# Substitutions in a minibinder against a DUF305 protein

The target was a bacterial DUF305 domain-containing protein, and its designed partner was a minibinder of 73 residues.

Target sequence: MRRPGGYCRRFSWVLLAATAGVPGMAELAAAQLPPSVVRPGAPGAPTRTLSAEDLRAPVQALHSEADVLFMQNMILHHRQALVMSALVPDRTEREDIGYLARRIELSQDSEIAFMKRWLELRGEEAPDPDAEHAHHGAPPDHAAHAHRGHPAGHAEQTGPLMAGMLTNQQLDALADAEGPAFDRTFLELMIIHHEGALEMVSELLASPGAARDSDIFDLASHVYADQRMEIGRMRTMLQASP

Starting binder sequence: MEEVEVIFNSDEESVIKQIKEIIEKYMTEEEKKMLLERLEKATGNPDKIEALLMPIGRLLNEKGIELKVIVEE

Predicted starting complex, target first:
């Protein structure tokens, strides 16, 4: 008889999780992405020798506004996962949650570094995680001359509106939880947070003209795969939690 | 309107073959080179192959073709 979970999706990218995530991915970290001095050649062309002009040409000609916004927003999205993960060592007795939080920190720190470098190489503003306490509640440094009583108004205040982001109230509640209550809340909120990252990748990859740059596509596909694997693991950890 | 179908399952060789056929039939030479390179990088990782279906579906939509993905176990 038919399995209840088997189904067809008719939309272009309405994909259900194929459960066959392959763990053990090498990090796509900045260390794996040497500067693209020799980019893959244009479709149908062999690898070209790059001239000095090609190396100095603004990389902005290869990226879209959607690409820049994705990178800026994903940095902020990832930073919140780091804030959540930093709460773990003092609040759980479960070693598996401790290991999960450390893996999230390592992978997402690396991805933040890559995204910041990508933005900087293209003359775009990169959010600075270290500046957050100096300008709390403020937008990324891109708009950073804003005074506290005089916000720049704007796209930067859309940070809390990104898919899966926790509100400050949710972060405070997580920080106040301990033991099994912390474990459940952390896993539930981190799953939702990760699902938000999948939505952000899906929106980027569905946008006309987006992700033509190979670095963007490679990062986006890596984030998609890694976040899916982690969601599956967290759901299993939740079910083991009475 | 024309529809194309991908059966997405654990038989990765079959999934890759289906995707290659779509790329060869519908994409421009420039798109083919880009998509085939991305597909090669995604090999061995079903989630990355799935992520690649998103821009493939977008490019097909721009050509008046609807991509239907059927997930099987």
């Amino acid at each position: 008889m038919r399995r209840p979970g088997g189904y067809c999706r008719r939309f272009s990218w309405v994909l259900l999780a194929a459960t066959a995530g392959v763990p053990g991915m090498a990090e796509l970290a900045a260390a794996q992405l040497p500067p693209s001095v020799v980019r893959p050649g244009a479709p149908g062309a062999p690898t070209r020798t790059l001239s000095a002009e090609d190396l100095r040409a603004p990389v902005q000609a290869l990226h879209s506004e959607a690409d820049v916004l994705f990178m800026q927003n994903m940095i902020l999205h990832h930073r919140q996962a780091l804030v959540m993960s930093a709460l773990v060592p003092d609040r759980t007795e479960r070693e598996d949650i401790g290991y999960l939080a450390r893996r999230i920190e390592l992978s997402q720190d690396s991805e933040i570094a890559f995204m910041k470098r990508w933005l900087e190489l293209r003359g775009e503003e990169a959010p600075d995680p270290d500046a957050e306490h100096a300008h709390h509640g403020a937008p990324p440094d891109h708009a950073a001359h804003a005074h506290r009583g005089h916000p720049a108004g704007h796209a930067e205040q859309t940070g809390p509106l990104m898919a899966g982001m926790l509100t400050n109230q949710q972060l405070d509640a997580l920080a106040d939880a301990e033991g099994p209550a912390f474990d459940r809340t952390f896993l539930e909120l981190m799953i939702i947070h990760h699902e938000g990252a999948l939505e952000m990748v899906s929106e980027l990859l569905a946008s006309p003209g987006a992700a033509r740059d190979s670095d963007i596509f490679d990062l986006a596909s890596h984030v998609y795969a890694d976040q899916r694997m982690e969601i599956g693991r967290m759901r299993t950890m939740l079910q083991a939690s009475p | 309107m024309e529809e194309v179908e991908v059966i997405f399952n654990s038989d990765e060789e079959s999934v890759i073959k289906q995707i290659k056929e779509i790329i060869e039939k519908y994409m421009t030479e420039e798109e083919k080179k880009m998509l085939l390179e991305r597909l090669e990088k995604a090999t061995g990782n079903p989630d990355k192959i799935e992520a690649l279906l998103m821009p493939i579906g977008r490019l097909l939509n721009e050509k008046g073709i609807e991509l239907k993905v059927i997930v099987e176990e």

The site lay mainly between target residues Ser202 and Met229, where two helical segments flanked a loop running from Ser207 to Asp213. It offered exposed backbone, the aromatic rings of Phe217 and Tyr224, and the charges of Arg212, Asp218 and Arg228. The starting binder met this surface with its second and third helices, while its strands touched target residues Cys8 to Arg10. Throughout, residues numbered above 200 belong to the target, and lower numbers belong to the binder unless stated otherwise.

All structures and binding outcomes here were computed, with no measurements behind them. At each step, a script made one or two substitutions in the best design so far.

## Step 1: A51F/E62F

The predicted result of A51F/E62F was a large loss of binding. Ala51, on the third helix, had rested against Ser221 and Tyr224, whereas Glu62 only grazed Pro208. The variant could not be placed reliably on the target. A phenyl ring may have been too large for the space around position 51, although neither substitution was tested alone. Both were dropped.

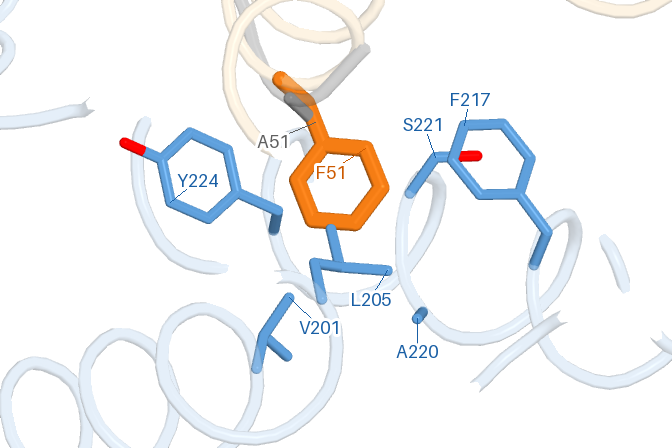
A51F overlaid on the earlier pose near Phe217, Ser221 and Tyr224, with the old side chain gray, the new one orange and target residues blue. In every panel, a dashed line is a polar contact in that particular model; the text goes by what most predictions agree on, which may be fewer bonds.

## Step 2: K48N

After K48N, the predicted affinity was far lower. Lys48 had extended from the third helix along Ser221, His222 and Ala225, and with asparagine no dependable pose emerged. Lysine has a long hydrocarbon stem, and the short, polar amide probably could not replace its packing. Lys48 stayed.

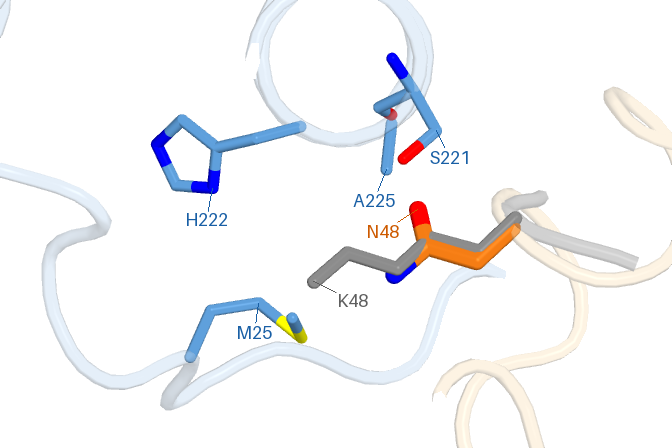
K48N overlaid on the earlier pose beside Ser221, His222 and Ala225.

## Step 3: E73N

In the model, E73N moved binding neither up nor down appreciably. Neither side chain made a lasting target contact from this position at the binder's C terminus. The pose shifted and Asp47 lost its packing against Arg228, at no evident cost. The starting design was retained.

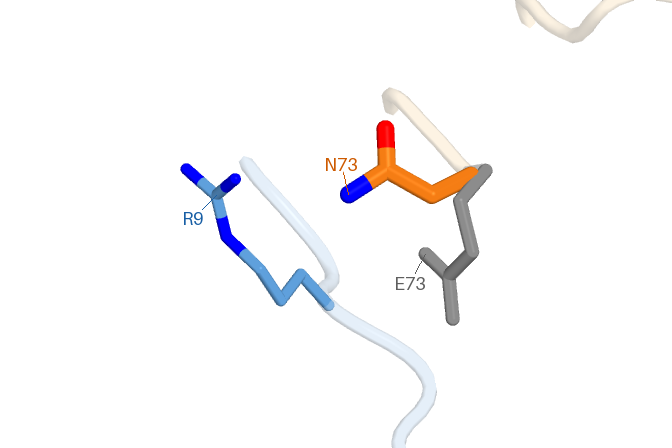
E73N with the target's Arg9.

## Step 4: R38W/K48Y

For R38W/K48Y, the predicted outcome was a large loss of affinity. Arg38, on the second helix, had hydrogen-bonded to the backbone of Ala211 and Arg212 while lying against Phe217. Tryptophan cannot reproduce arginine's array of hydrogen-bond donors, and a rigid tyrosine may have fitted poorly where Lys48 had followed the target helix. Either change could explain why the variant had no well-defined placement, and the pair was discarded.

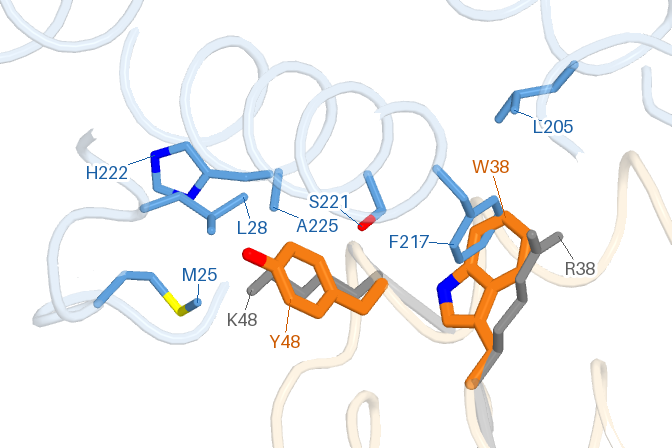
R38W/K48Y overlaid on the earlier pose near Phe217, Ser221, His222 and Ala225.

## Step 5: E50F

Following E50F, the target was expected to be bound far more weakly than by the best design so far. Glu50, on the third helix, had packed against Tyr224, hydrogen-bonded to it and formed a salt bridge with Arg228. Phenylalanine can make neither polar interaction, which may be why no reliable complex was found. The glutamate was kept.

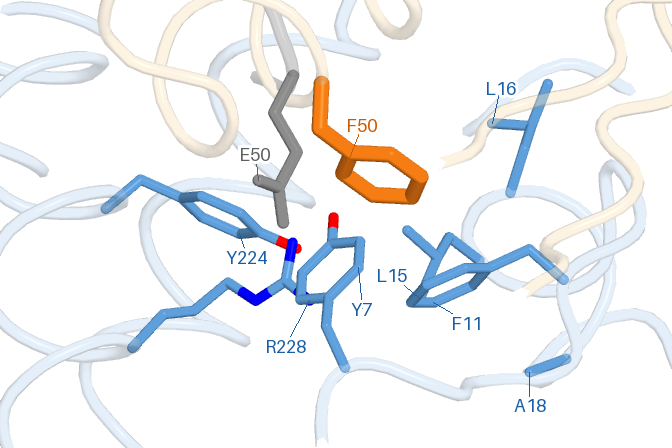
E50F with Tyr224, Arg228 and the target's Tyr7 and Phe11.

## Step 6: S14E/R58Q

The computed verdict on S14E/R58Q was a gain in binding. Position 14, on the first helix, had no persistent target contact before or after. On the third helix, Gln58 preserved the packing of Arg58 against Ala206, Ser207 and Pro208 but, in this pose, lacked its hydrogen bonds to the backbone of Leu205 and Ser207. The binder shifted, bringing Met34 against Arg212.

Removing a positive charge near the loop that carried Arg212 may have helped, but the credit could not be divided between the substitutions. Both were carried forward.

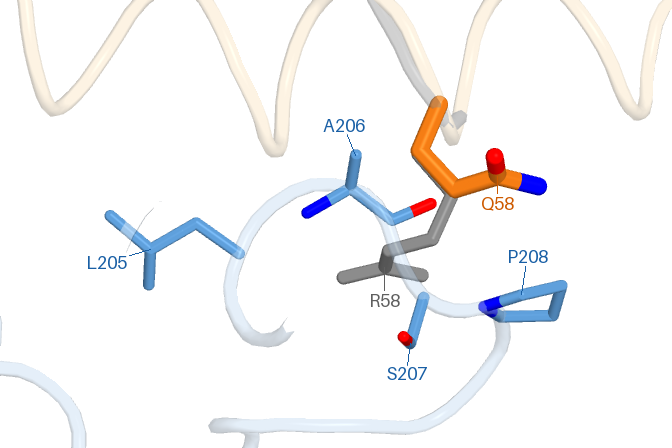
R58Q beside Leu205, Ala206, Ser207 and Pro208.

## Step 7: L52F

After L52F, the modelled affinity was much lower. Leu52, on the third helix, had leaned on Phe217, and phenylalanine did so too, but the binder moved and Met34 parted from Arg212. The larger ring may have disturbed a fit that suited leucine. The substitution was rejected.

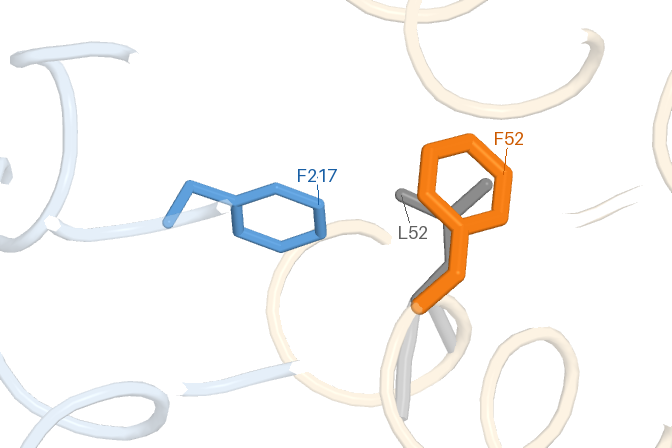
L52F with the target's Phe217.

## Step 8: R38Y/E50Q

According to the model, R38Y/E50Q sent binding sharply downward. No trustworthy pose remained to compare with the old one. Tyrosine was unlikely to match the hydrogen bonds from Arg38 to the target loop, and neutral glutamine could not keep the salt bridge from Glu50 to Arg228. Their separate costs were unknown, and neither was kept.

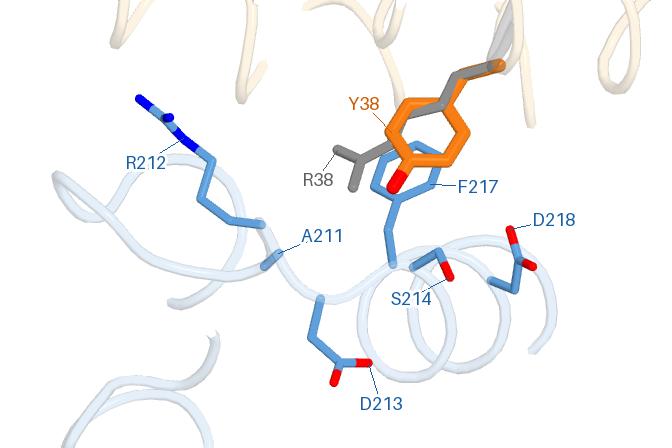
R38Y overlaid on the earlier pose near Ala211, Arg212 and Phe217.

## Step 9: D47Y

For D47Y, the predicted outcome was a gain of affinity. Asp47, early in the third helix, had touched Ala225 and formed a salt bridge with Arg228. Tyrosine gave up the charge pair but, in a shifted pose, packed against both residues and reached Met229 as well.

Broader nonpolar contact plausibly outweighed the salt bridge, particularly as Glu50 offered Arg228 another acidic partner. Tyr47 joined the best design so far.

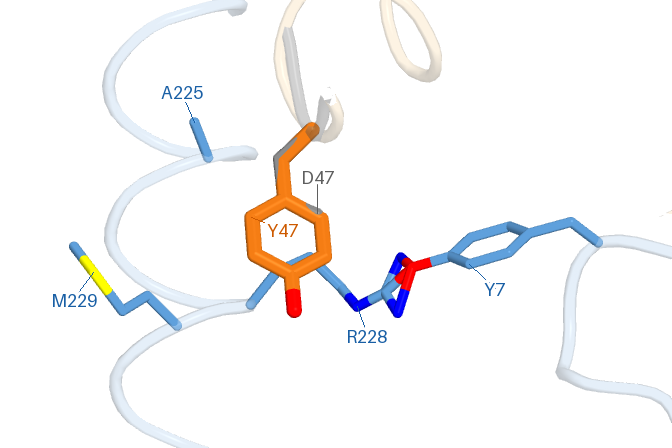
D47Y beside Ala225, Arg228 and Met229.

## Step 10: L59I

Following L59I, the target was expected to be bound about as well as before. Leu59, on the third helix, had no stable target contact, and its isomer only brushed Arg212. The pose shifted and Lys48 lost contact with Ser221, with little apparent consequence. Leucine was retained.

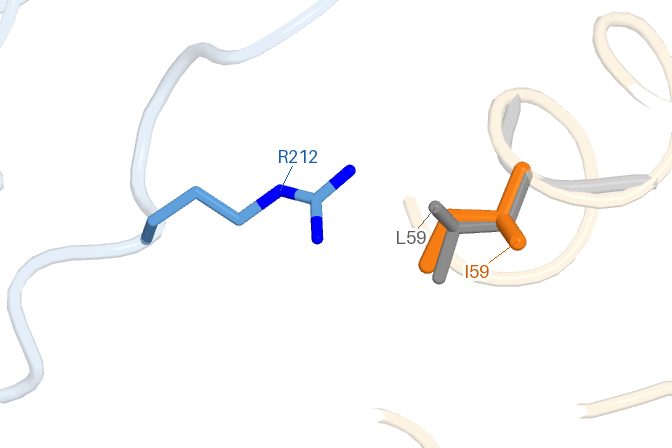
L59I with the target's Arg212.

## Step 11: P55L

The prediction for P55L was a gain in binding. Pro55 had sat within the third helix against Leu205, whereas leucine packed against Phe217. As the binder resettled, Tyr47 gained contact with Tyr224, Ala51 met Ser221 again, and Glu62 formed a salt bridge with Arg212.

Leucine may have helped by covering more of Phe217, by restoring the helical backbone hydrogen bond that proline cannot donate, or both. It was carried forward.

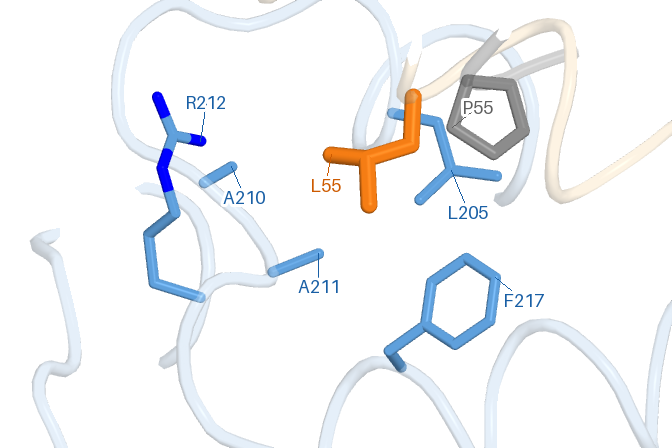
P55L among Leu205, Arg212 and Phe217.

## Step 12: E62K/E66D

After E62K/E66D, the computed affinity was about the same. Glu62 had hydrogen-bonded to the backbone of Gly209 and paired with Arg212, and lysine lost both interactions. Position 66, on the second strand, had no consistent contact with either acid in place. The tolerated charge reversal suggested that the bonds of Glu62 added little, as is common where water competes for polar groups. The pair was not adopted.

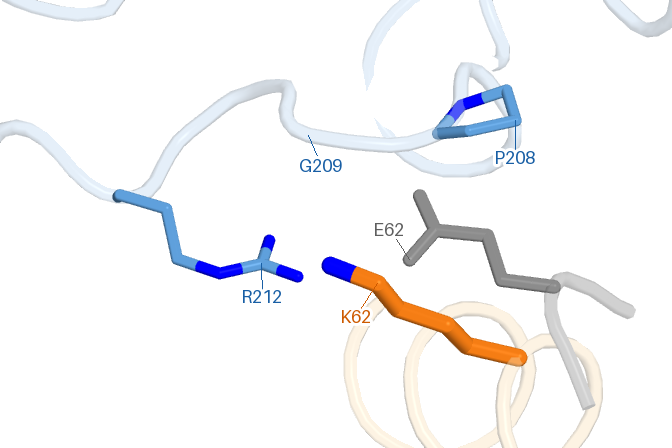
E62K near Pro208, Gly209 and Arg212.

## Step 13: E66M

In the model, E66M left binding essentially level. Glu66 had paired with the target's Arg10 in the starting design but no longer had a regular partner. Methionine found none either, although the pose shifted, and it was set aside.

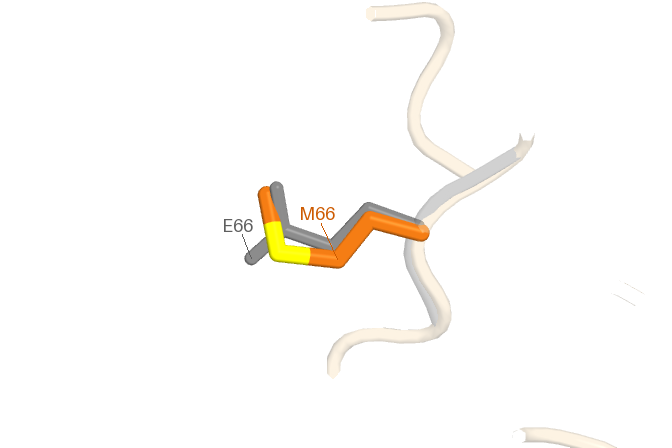
E66M, with no target residue close enough to be drawn.

## Step 14: N45H

For N45H, the predicted outcome was no real change in affinity. Asn45, in the loop before the third helix, had skimmed Ala225. In a shifted pose, histidine made an equally faint contact with the target's Glu27. One marginal contact seemed as good as the other, and Asn45 stayed.

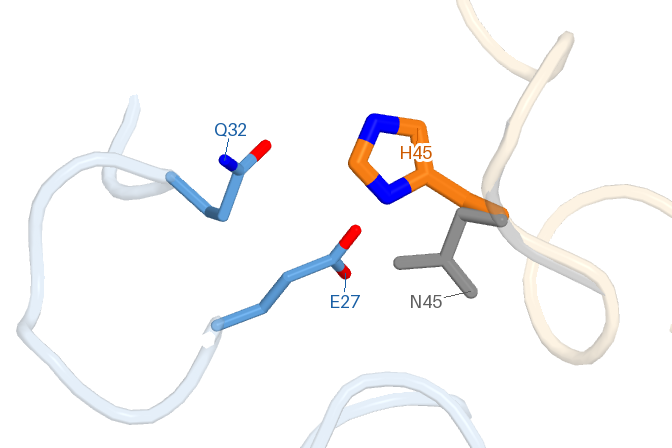
N45H with the target's Glu27 and Gln32.

## Step 15: E66Q

Following E66Q, binding was expected to be similar to that of the best design so far. The pose moved, but the amide, like the acid, held no lasting target contact. Charge at this strand position appeared unimportant, and the design was left as it was.

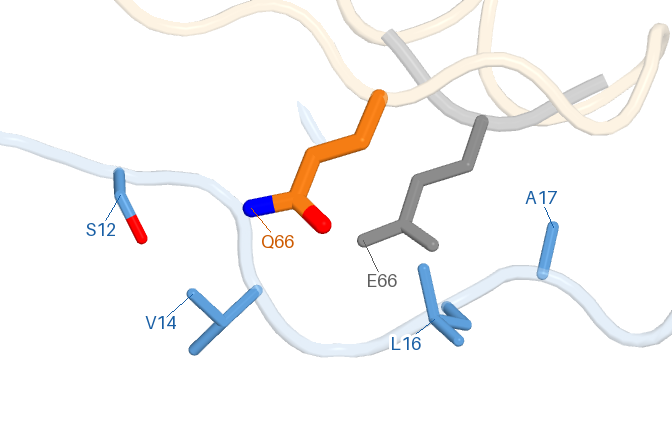
E66Q with the target's Ser12, Val14, Leu16 and Ala17.

## Step 16: N61K

The computed verdict on N61K was no appreciable change in binding. Although position 61 lay on the third helix, neither asparagine nor lysine engaged the target steadily. The binder shifted without the added charge finding a partner, and lysine was not kept.

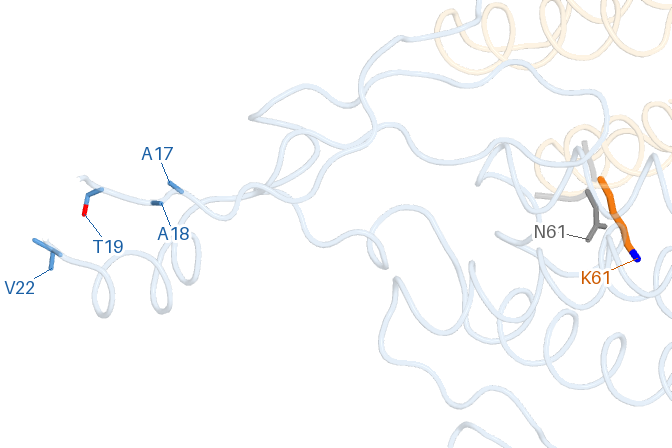
N61K with the target's Ala17, Ala18, Thr19 and Val22.

## Step 17: K41Q/L55E

After K41Q/L55E, the predicted affinity was lower. Lys41, on the second helix, had formed a salt bridge with Asp218, which glutamine scarcely reached. Glu55 still lay against Phe217 but put a carboxylate where leucine had offered hydrocarbon. The lost charge pair, the poorer match to the ring, or both may have been responsible. Neither substitution was retained.

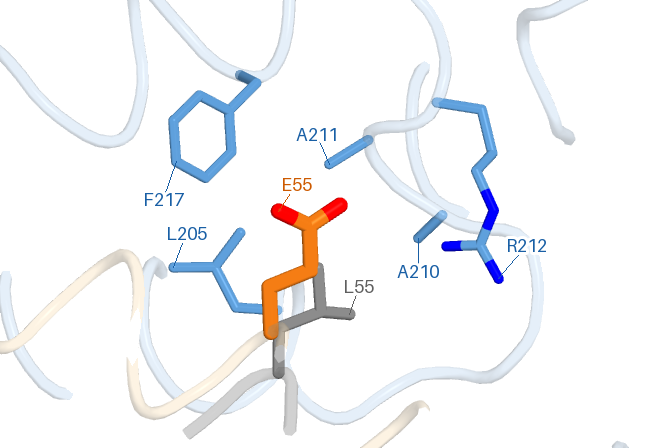
L55E among Leu205, Arg212 and Phe217.

## The resulting design: S14E/D47Y/P55L/R58Q

The best design overall was the one reached in step 11. It was predicted to bind far better than the starting design, with a confidently modelled interface.

Final binder sequence: MEEVEVIFNSDEEEVIKQIKEIIEKYMTEEEKKMLLERLEKATGNPYKIEALLMLIGQLLNEKGIELKVIVEE

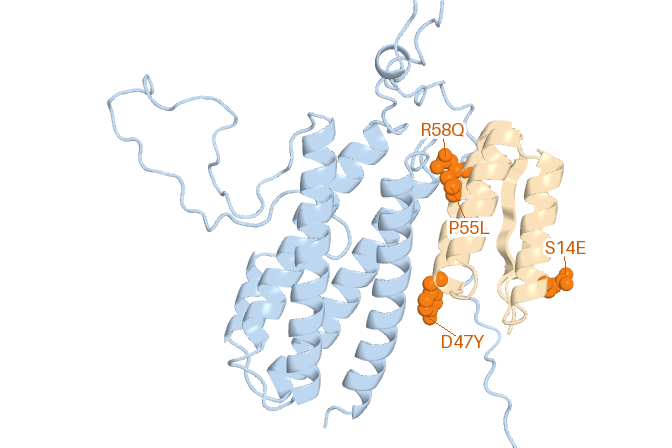
The whole final complex, with the target pale blue, the binder pale orange and the side chains that differ from the start as orange spheres.

## What the predictions favored

The predictions favored nonpolar packing around two aromatic residues of the target. Phe217 was best served by leucines at binder positions 52 and 55. Along the helix bearing Tyr224, the preferred binder offered a tyrosine at 47 that reached Met229, a long lysine at 48 and probably a small residue at 51. Met54 lay against Ser202, Leu205, Tyr224 and the target's Trp13, and Met34 against Arg212, although neither methionine was varied.

The favored polar residues had specific partners: Arg38 bonded to the loop backbone, Glu50 to Tyr224 and Arg228, and Lys41 to Asp218. In the final model, neutral Gln58 hydrogen-bonded to Arg212 and to the backbone of Leu205, Ser207, Gly209 and Ala210. The evidence for positions 38, 41 and 58 came only from paired substitutions.

The predictions argued against phenylalanine at 50 or 52 and asparagine at 48. Less certainly, because they were tried in pairs, aromatic rings at 38, 48 or 51, glutamine at 41 or 50 and an acid at 55 were also disfavored. The substitutions tried at 45, 59, 61, 62, 66 and 73 made little difference. Overall, the models favored extending nonpolar contact from positions 47 and 55 while preserving the packing and polar partnerships around them.